The target is a GNAT family acetyltransferase from Blastopirellula, possibly one domain of the full protein: MITRVASRRDHPACAKIFYAARKATFHWMPPAKIRFDDFEQATADEPIWVAERQRQIVGFVSWWPPENFIHNLFVAPGQQRSGVGEKLLTACLAQIGRPARLKCNIANEAALAFYEKLGWRRDSQSTSPEGLYWLMMLDAEK

The starting binder is a nanobody of 113 residues: DVQLVESGGGLVQPGGSLRLSCAASESISSILLLAWYRQGPGEQRELVAVILSDGTTYYADSVKGRFTISRDNAKNMVYLLMSNLRPEDTAVYYCNRYNGGPWGQGTQVTVSS

This is the structural model for those sequences.
């Protein structure tokens, strides 16, 4: 498996993953609110890294530089629990550094556990149109 | 401990163009993320643009479409081409590794009629 910066040619595969993964795991969202074209708005003008396995895109992460914020991290449903998410997040962080931030919906217990296992801590709660979320922090290494 | 020295600032009229340069003390080919920041009078330093090692770029909304970041690994240079400058672009501009430090002296850009 390799990780690399996405080009525009990768966006259709990332959009499919964004749609499929959210449909499969975001039970707190009404299914009708999960649309295929959400990807472009959710990642507009953000740098994206992709994970590629056997010439197929199997996951992506998007990054918001002003706050060193990871906006999206998604793995294809058939590839979940295979270490893709961890490898992708690790490769991204090696480039963008620490401290880093992300949001995780409080209902997404699996993702919260995943981030905490990797050293992220819950900092504060707030609300969004998608519900209540934790702001998660990965502190500077010392 | 790469050192980055900014230059190319000056006084320019609104609507004008200016090219900032950033000279690195060491090879930048291994530096993955390079950025321009700016700090206006009484303001916090803010990110202006980022360039990744593969040439992928990010721009702050306030400068998108007017500014272009580039890097020349052979010359160990980072550039910021600014066009259609506005008075609100007046600031000290800094070049650095993204999320890095320490900061250099910067280069002053003043946009005034």
């Amino acid at each position: 498996m390799i990780t690399r910066v996405a080009s525009r040619r990768d966006h259709p595969a990332c959009a499919k993953i964004f749609y499929a993964a959210r449909k499969a795991t975001f039970h707190w969202m009404p299914p009708a609110k999960i649309r295929f074209d959400d990807f472009e708005q959710a990642t507009a003008d953000e740098p994206i890294w992709v994970a590629e396995r056997q010439r197929q895109i199997v996951g992506f992460v998007s990054w918001w530089p002003p706050e060193n914020f990871i906006h999206n991290l998604f793995v294809a449903p058939g590839q979940q629990r295979s270490g893709v998410g961890e490898k992708l997040l690790t490769a991204c962080l090696a480039q963008i550094g620490r401290p880093a931030r992300l949001k995780c919906n409080i209902a997404n217990e699996a993702a919260l556990a995943f981030y905490e296992k990797l050293g992220w801590r819950r900092d504060s709660q707030s609300t969004s149109p998608e519900g209540l979320y934790w702001l998660m922090m990965l502190d500077a290494e010392k | 401990d790469v050192q980055l020295v900014e230059s190319g600032g000056g006084l320019v009229q609104p609507g004008g163009s200016l090219r900032l340069s950033c000279a690195a003390s060491e090879s930048i080919s291994s530096i993955l993320l390079l950025a321009w920041y700016r700090q206006g009078p009484g303001e916090q330093r803010e990110l202006v643009a980022v360039i990744l090692s593969d040439g992928t770029t990010y721009y702050a909304d306030s400068v998108k479409g007017r500014f272009t970041i580039s890097r020349d690994n052979a010359k160990n240079m980072v550039y910021l081409l600014m066009s259609n400058l506005r008075p609100e672009d007046t600031a000290v501009y800094y070049c650095n590794r993204y999320n890095g430090g320490p900061w250099g002296q910067g280069t002053q850009v003043t946009v005034s009629s």

Residues are numbered sequentially along each chain, not by an antibody scheme. The target site comprises strand residues Val5, Trp49, Trp63 and Trp64, helical Gln95 and Ile96, and loops that include Asp45, Pro47, Pro65, Pro66, Asn68, Gly97 and Arg98. The nanobody meets it with all three CDR loops and with framework residues Leu47 and Lys64.

Every structure and outcome here comes from a prediction model, not from laboratory measurement. Each step makes replacements in the binder and is compared with the template, the best design so far.

## Step 1: positions 58 and 98

Tyr58 to Thr in CDR2, with Tyr98 to Glu in CDR3, is predicted to weaken binding greatly. In the template, Tyr58 rests against the target's Pro47, Trp64, Pro65 and Pro66. Tyr98 lies on target Trp63, Pro65 and Asn68, hydrogen bonding to the last two. The variant has no reliable pose, plausibly because small or charged side chains are poor substitutes for rings on this largely nonpolar surface. The starting design remains the template.

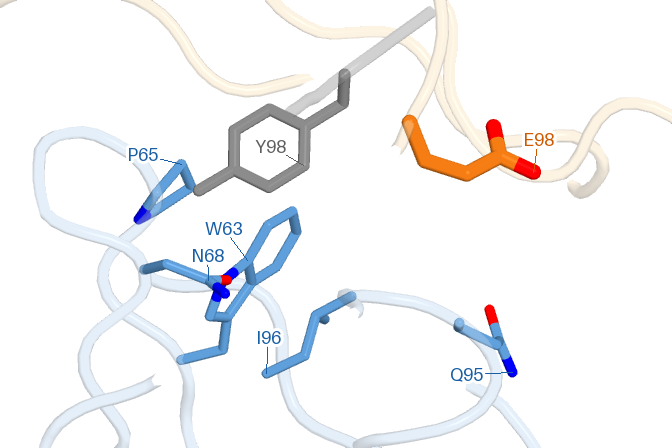
Tyr98 to Glu, overlaid on the template's pose near target Trp63, Pro65 and Asn68, with the old side chain gray, the new one orange and target residues blue. Dashes in these pictures mark polar contacts in a single prediction; the description keeps to bonds found in a majority of the models.

## Step 2: positions 33 and 56

Leu33 to Ile in CDR1 and Thr56 to Val in CDR2 give a design that is superior by the score. Ile33 keeps leucine's contacts with target Trp63, Gln95 and Ile96. Val56, with a methyl in place of a hydroxyl, holds target Val5 and adds Pro47. The binder's unchanged Val50 also gains target Trp63 and Pro65. Closer nonpolar packing may explain the gain, and both replacements enter the template.

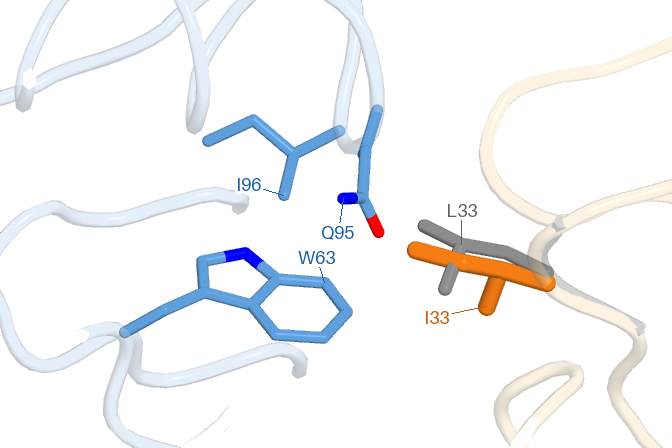
Leu33 to Ile beside target Trp63, Gln95 and Ile96.

## Step 3: positions 58 and 99

Combining Tyr58 to Trp with Asn99 to Met in CDR3 is expected to reduce affinity sharply. Trp58 keeps the three target prolines but loses tyrosine's packing and hydrogen bond with target Trp64. Asn99 hydrogen bonds to the backbone of target Ile96 and Arg98, whereas methionine merely leans on target Asn68. The binder's Asp54 also leaves target Val5. Either replacement could be responsible, and neither is kept.

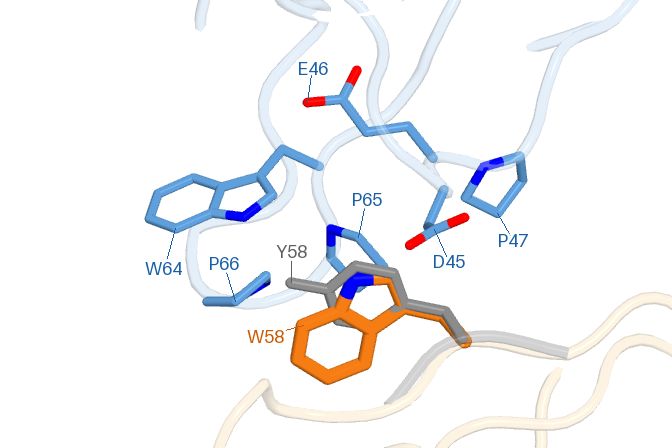
Tyr58 to Trp near target Pro47, Trp64, Pro65 and Pro66.

## Step 4: positions 32 and 99

With Leu32 to Pro in CDR1 and Asn99 to Met, the design is far inferior by the score and is set aside. The model cannot place it with confidence, so the fate of position 32's contact with target Gln95 is unknown. The link to step 3 is Met99, which lacks the amide that bonds to the target backbone.

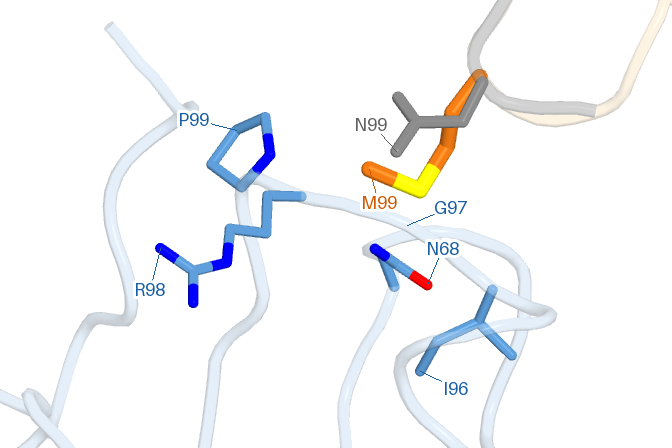
Asn99 to Met, overlaid on the template's pose near target Asn68, Ile96 and Arg98.

## Step 5: positions 32, 58 and 99

Leu32 to Pro, Tyr58 to Trp and Asn99 to Met together are predicted to weaken binding severely. No dependable pose emerges. The larger ring at 58 does not rescue the pair from step 4, and the template stands.

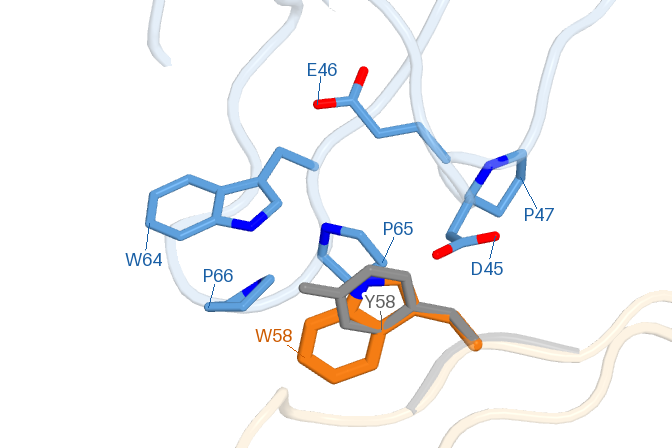
Tyr58 to Trp, overlaid on the template's pose near target Pro47, Trp64, Pro65 and Pro66.

## Step 6: positions 30, 58 and 98

Ser30 to Gly in CDR1, Tyr58 to Trp and Tyr98 to Phe leave predicted affinity about the same. Position 30 makes no lasting target contact in either form. Trp58 covers the same four target residues as tyrosine, without the hydrogen bond. Phe98 likewise gives up its hydrogen bonds, but stays on target Trp63, Pro65 and Asn68 and adds Ile96. The rings seem to matter more than the hydroxyls. The template is unchanged.

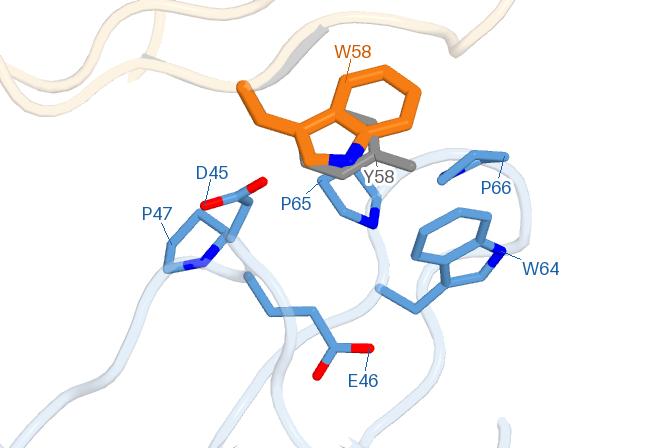
Tyr58 to Trp beside target Pro47, Trp64, Pro65 and Pro66.

## Step 7: positions 98 and 99

Pairing Tyr98 to Phe with Asn99 to Met is expected to reduce affinity greatly, and the pair is dropped. The pose becomes uncertain. Neither new side chain can form the original hydrogen bonds to the target, but Phe98 is tolerated in step 6, so suspicion falls mainly on Met99.

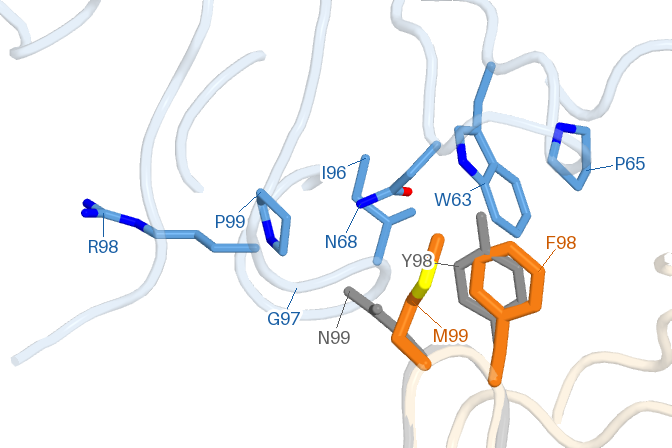
Tyr98 to Phe and Asn99 to Met, overlaid on the template's pose near target Trp63, Asn68 and Arg98.

## Step 8: positions 33, 58 and 99

Ile33 to Val, Tyr58 to Trp and Asn99 to Tyr yield a design far inferior by the score. The shorter Val33 only grazes target Trp63 and Gln95 and misses Ile96. Trp58 loses target Trp64, and the binder's Leu47 loses target Pro66. Tyr99 packs against target Ile96 and Gly97 without asparagine's backbone hydrogen bonds. The interface appears to loosen in several places, and nothing is carried forward.

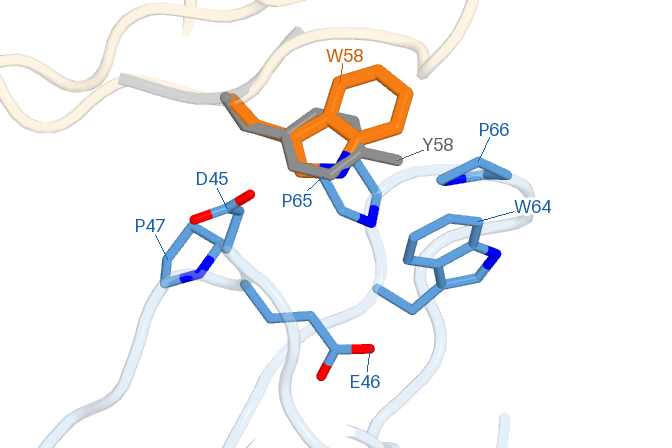
Tyr58 to Trp among target Pro47, Trp64, Pro65 and Pro66.

## Step 9: positions 32, 58 and 98

Leu32 to Pro, Tyr58 to Trp and Tyr98 to Phe are together predicted to strengthen binding. Pro32 still meets target Gln95, Trp58 covers the three target prolines though not Trp64, and Phe98 lies on target Trp63, Pro65 and Asn68. The tyrosines' hydrogen bonds are gone, so the contacts do not explain the gain. This design differs from that of step 6 only at positions 30 and 32, suggesting that proline may steady CDR1. All three replacements join the template.

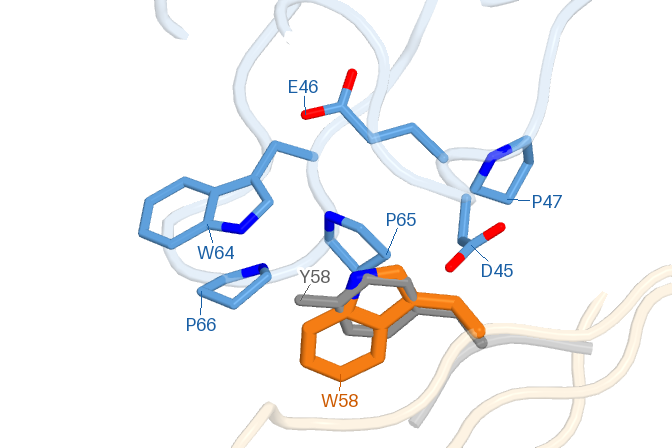
Tyr58 to Trp, shown with target Pro47, Trp64, Pro65 and Pro66.

## Step 10: positions 32, 54 and 98

Pro32 to Leu, Asp54 to Tyr in CDR2 and Phe98 to Arg are expected to reduce affinity markedly. Leu32 adds target Val5 to Gln95, and Tyr54 keeps Val5. Arg98 of the binder touches target Trp63 and Ile96 and hydrogen bonds to Pro65 and Asn68, but no longer packs against those two. Elsewhere, the binder's Ile33 loses target Ile96, its Val50 loses Pro65, and its Asn99 loses the bond to target Arg98. New hydrogen bonds apparently cannot offset these losses, and the template is retained.

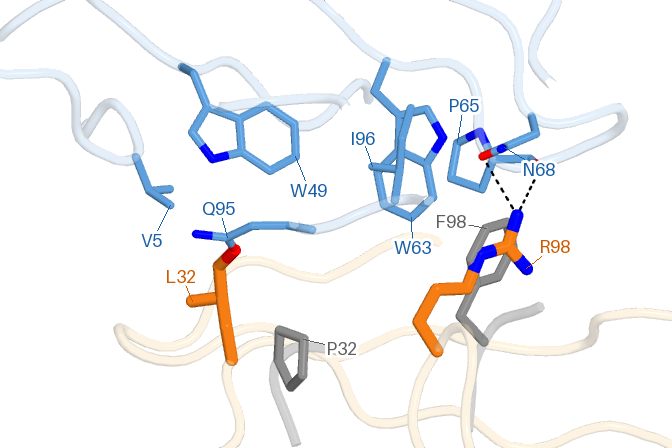
Phe98 to Arg and Pro32 to Leu near target Val5, Trp63, Pro65, Asn68 and Gln95.

## Step 11: positions 56 and 99

The design bearing Val56 to Ile and Asn99 to Leu is far inferior by the score and is discarded. It has no trustworthy pose. Isoleucine could crowd valine's place against target Val5 and Pro47. The likelier cause is leucine, which is close to asparagine in size but cannot hydrogen bond through its side chain.

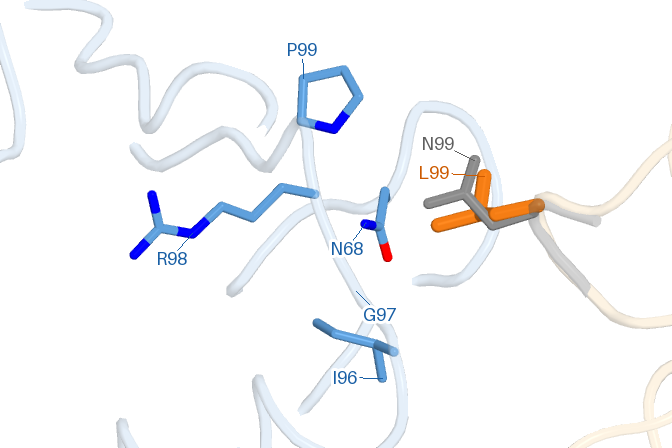
Asn99 to Leu, overlaid on the template's pose near target Ile96, Gly97 and Arg98.

## Step 12: positions 33 and 99

Ile33 to Thr with Asn99 to Phe is predicted to weaken binding greatly, and neither is adopted. Docking is again uncertain. Threonine would bring a hydroxyl toward target Trp63 and Ile96, while phenylalanine would offer the target backbone no hydrogen bonding partner. Both may be mismatches in polarity.

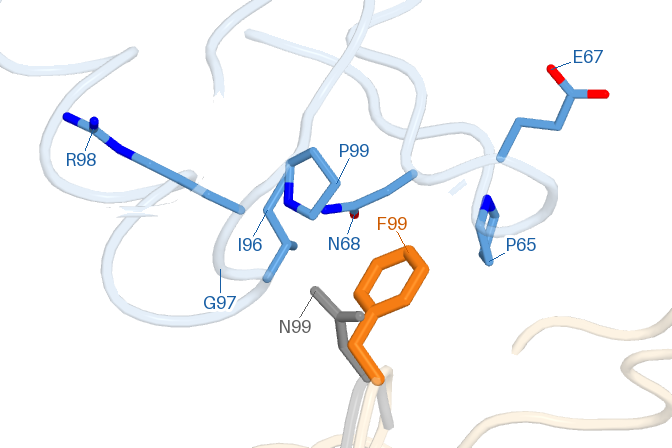
Asn99 to Phe, overlaid on the template's pose near target Asn68, Ile96 and Arg98.

## Step 13: positions 98 and 99

A large reduction in affinity is expected from Phe98 to Met and Asn99 to His. The model finds no convincing arrangement. Methionine removes the ring that lies on target Trp63 and Pro65. Histidine can hydrogen bond, but perhaps not with the geometry that suits the backbone of target Ile96 and Arg98. The template stays.

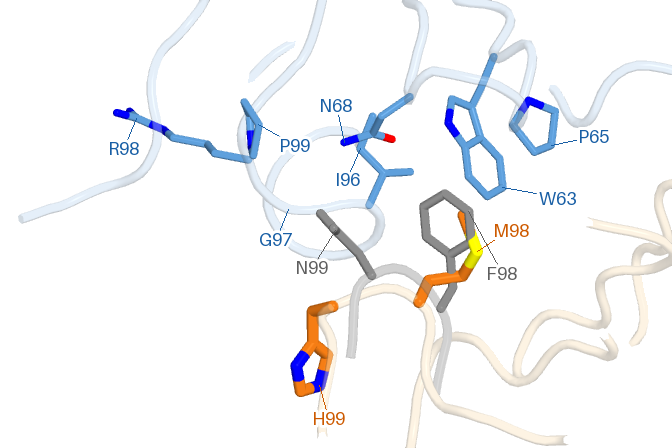
Phe98 to Met and Asn99 to His, overlaid on the template's pose near target Trp63, Pro65, Ile96 and Arg98.

## Step 14: positions 52 and 98

Leu52 to Ile in CDR2 with Phe98 to Val is inferior by the score. Ile52 keeps target Pro47 and Trp49 but loses Val5. Of phenylalanine's three target partners, Val98 reaches only Trp63. The binder's Val56 also loses target Pro47, and its Asn99 loses the bond to target Arg98. Both new side chains probably reach too little of the surface, and neither is kept.

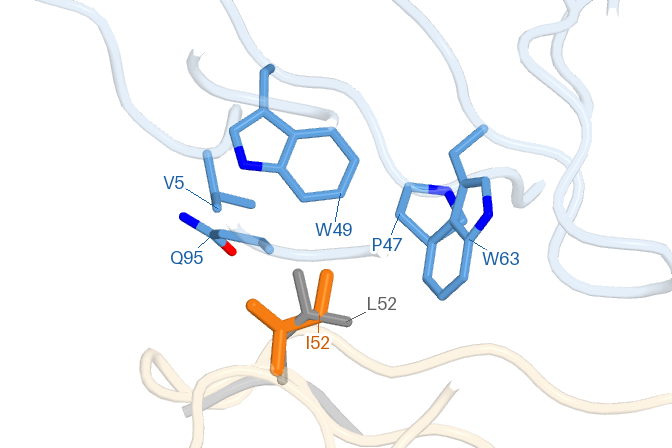
Leu52 to Ile beside target Val5, Pro47 and Trp49.

## Step 15: positions 53 and 54

Ser53 to Asp and Asp54 to Pro, both in CDR2, are expected to enhance affinity. Position 53 has no persistent target contact before or after, and Pro54 touches target Val5 just as aspartate does. The contacts therefore leave the gain unexplained, although proline may stiffen the turn and give Val5 a less polar neighbor. Both replacements pass into the template.

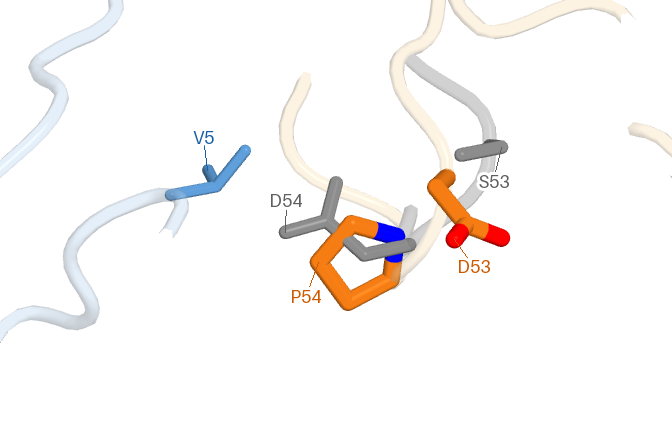
Ser53 to Asp and Asp54 to Pro near target Val5.

## Step 16: positions 33 and 58

Ile33 to Glu together with Trp58 to Ile is predicted to weaken binding severely. In the current template, Ile33 sits against target Trp49, Trp63, Gln95 and Ile96, and Trp58 spans target Pro47, Trp64, Pro65 and Pro66. The variant cannot be placed reliably. A charge in the first patch and the loss of a broad ring from the second are both plausible causes, and neither replacement is kept.

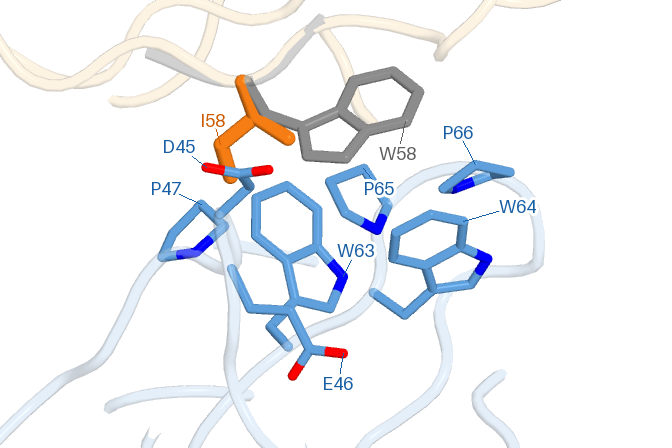
Trp58 to Ile, overlaid on the template's pose near target Pro47, Trp64, Pro65 and Pro66.

## The resulting design

The best design is the template from step 15: DVQLVESGGGLVQPGGSLRLSCAASESISSIPILAWYRQGPGEQRELVAVILDPGVTWYADSVKGRFTISRDNAKNMVYLLMSNLRPEDTAVYYCNRFNGGPWGQGTQVTVSS

It carries Pro32, Ile33, Asp53, Pro54, Val56, Trp58 and Phe98. It is far superior to the starting nanobody by the score, and its interface is modelled with confidence.

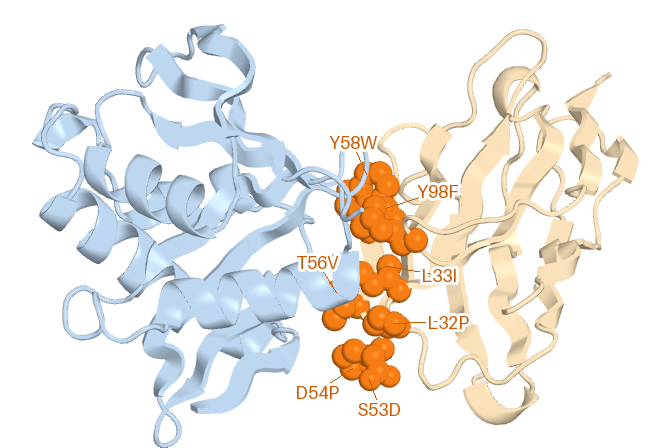
The whole final complex, with the target pale blue, the binder pale orange and the side chains that differ from the start as orange spheres.

## What the target asks of a binder

The predictions favor a largely nonpolar face with a small polar anchor. Binder positions 58 and 98 call for aromatic rings, with Trp58 over the target's proline cluster and Phe98 against target Trp63 and Pro65. Aliphatic side chains fill the rest: Ile33 by target Trp63 and Ile96, Leu47 and Val50 by Pro65, and Leu52 and Val56 by Val5 and Pro47. Prolines at binder positions 32 and 54 accompany predicted gains, and the binder's Lys64, never varied, forms a salt bridge with target Asp45.

The anchor is the binder's Asn99, bonded to the backbone of target Ile96 and Arg98. Every design that replaces it fares far worse, although none changes it alone. With the same caution about combined replacements, the predictions favor keeping that asparagine, avoiding smaller, polar or charged residues at 33, and avoiding nonaromatic residues at 58 and 98.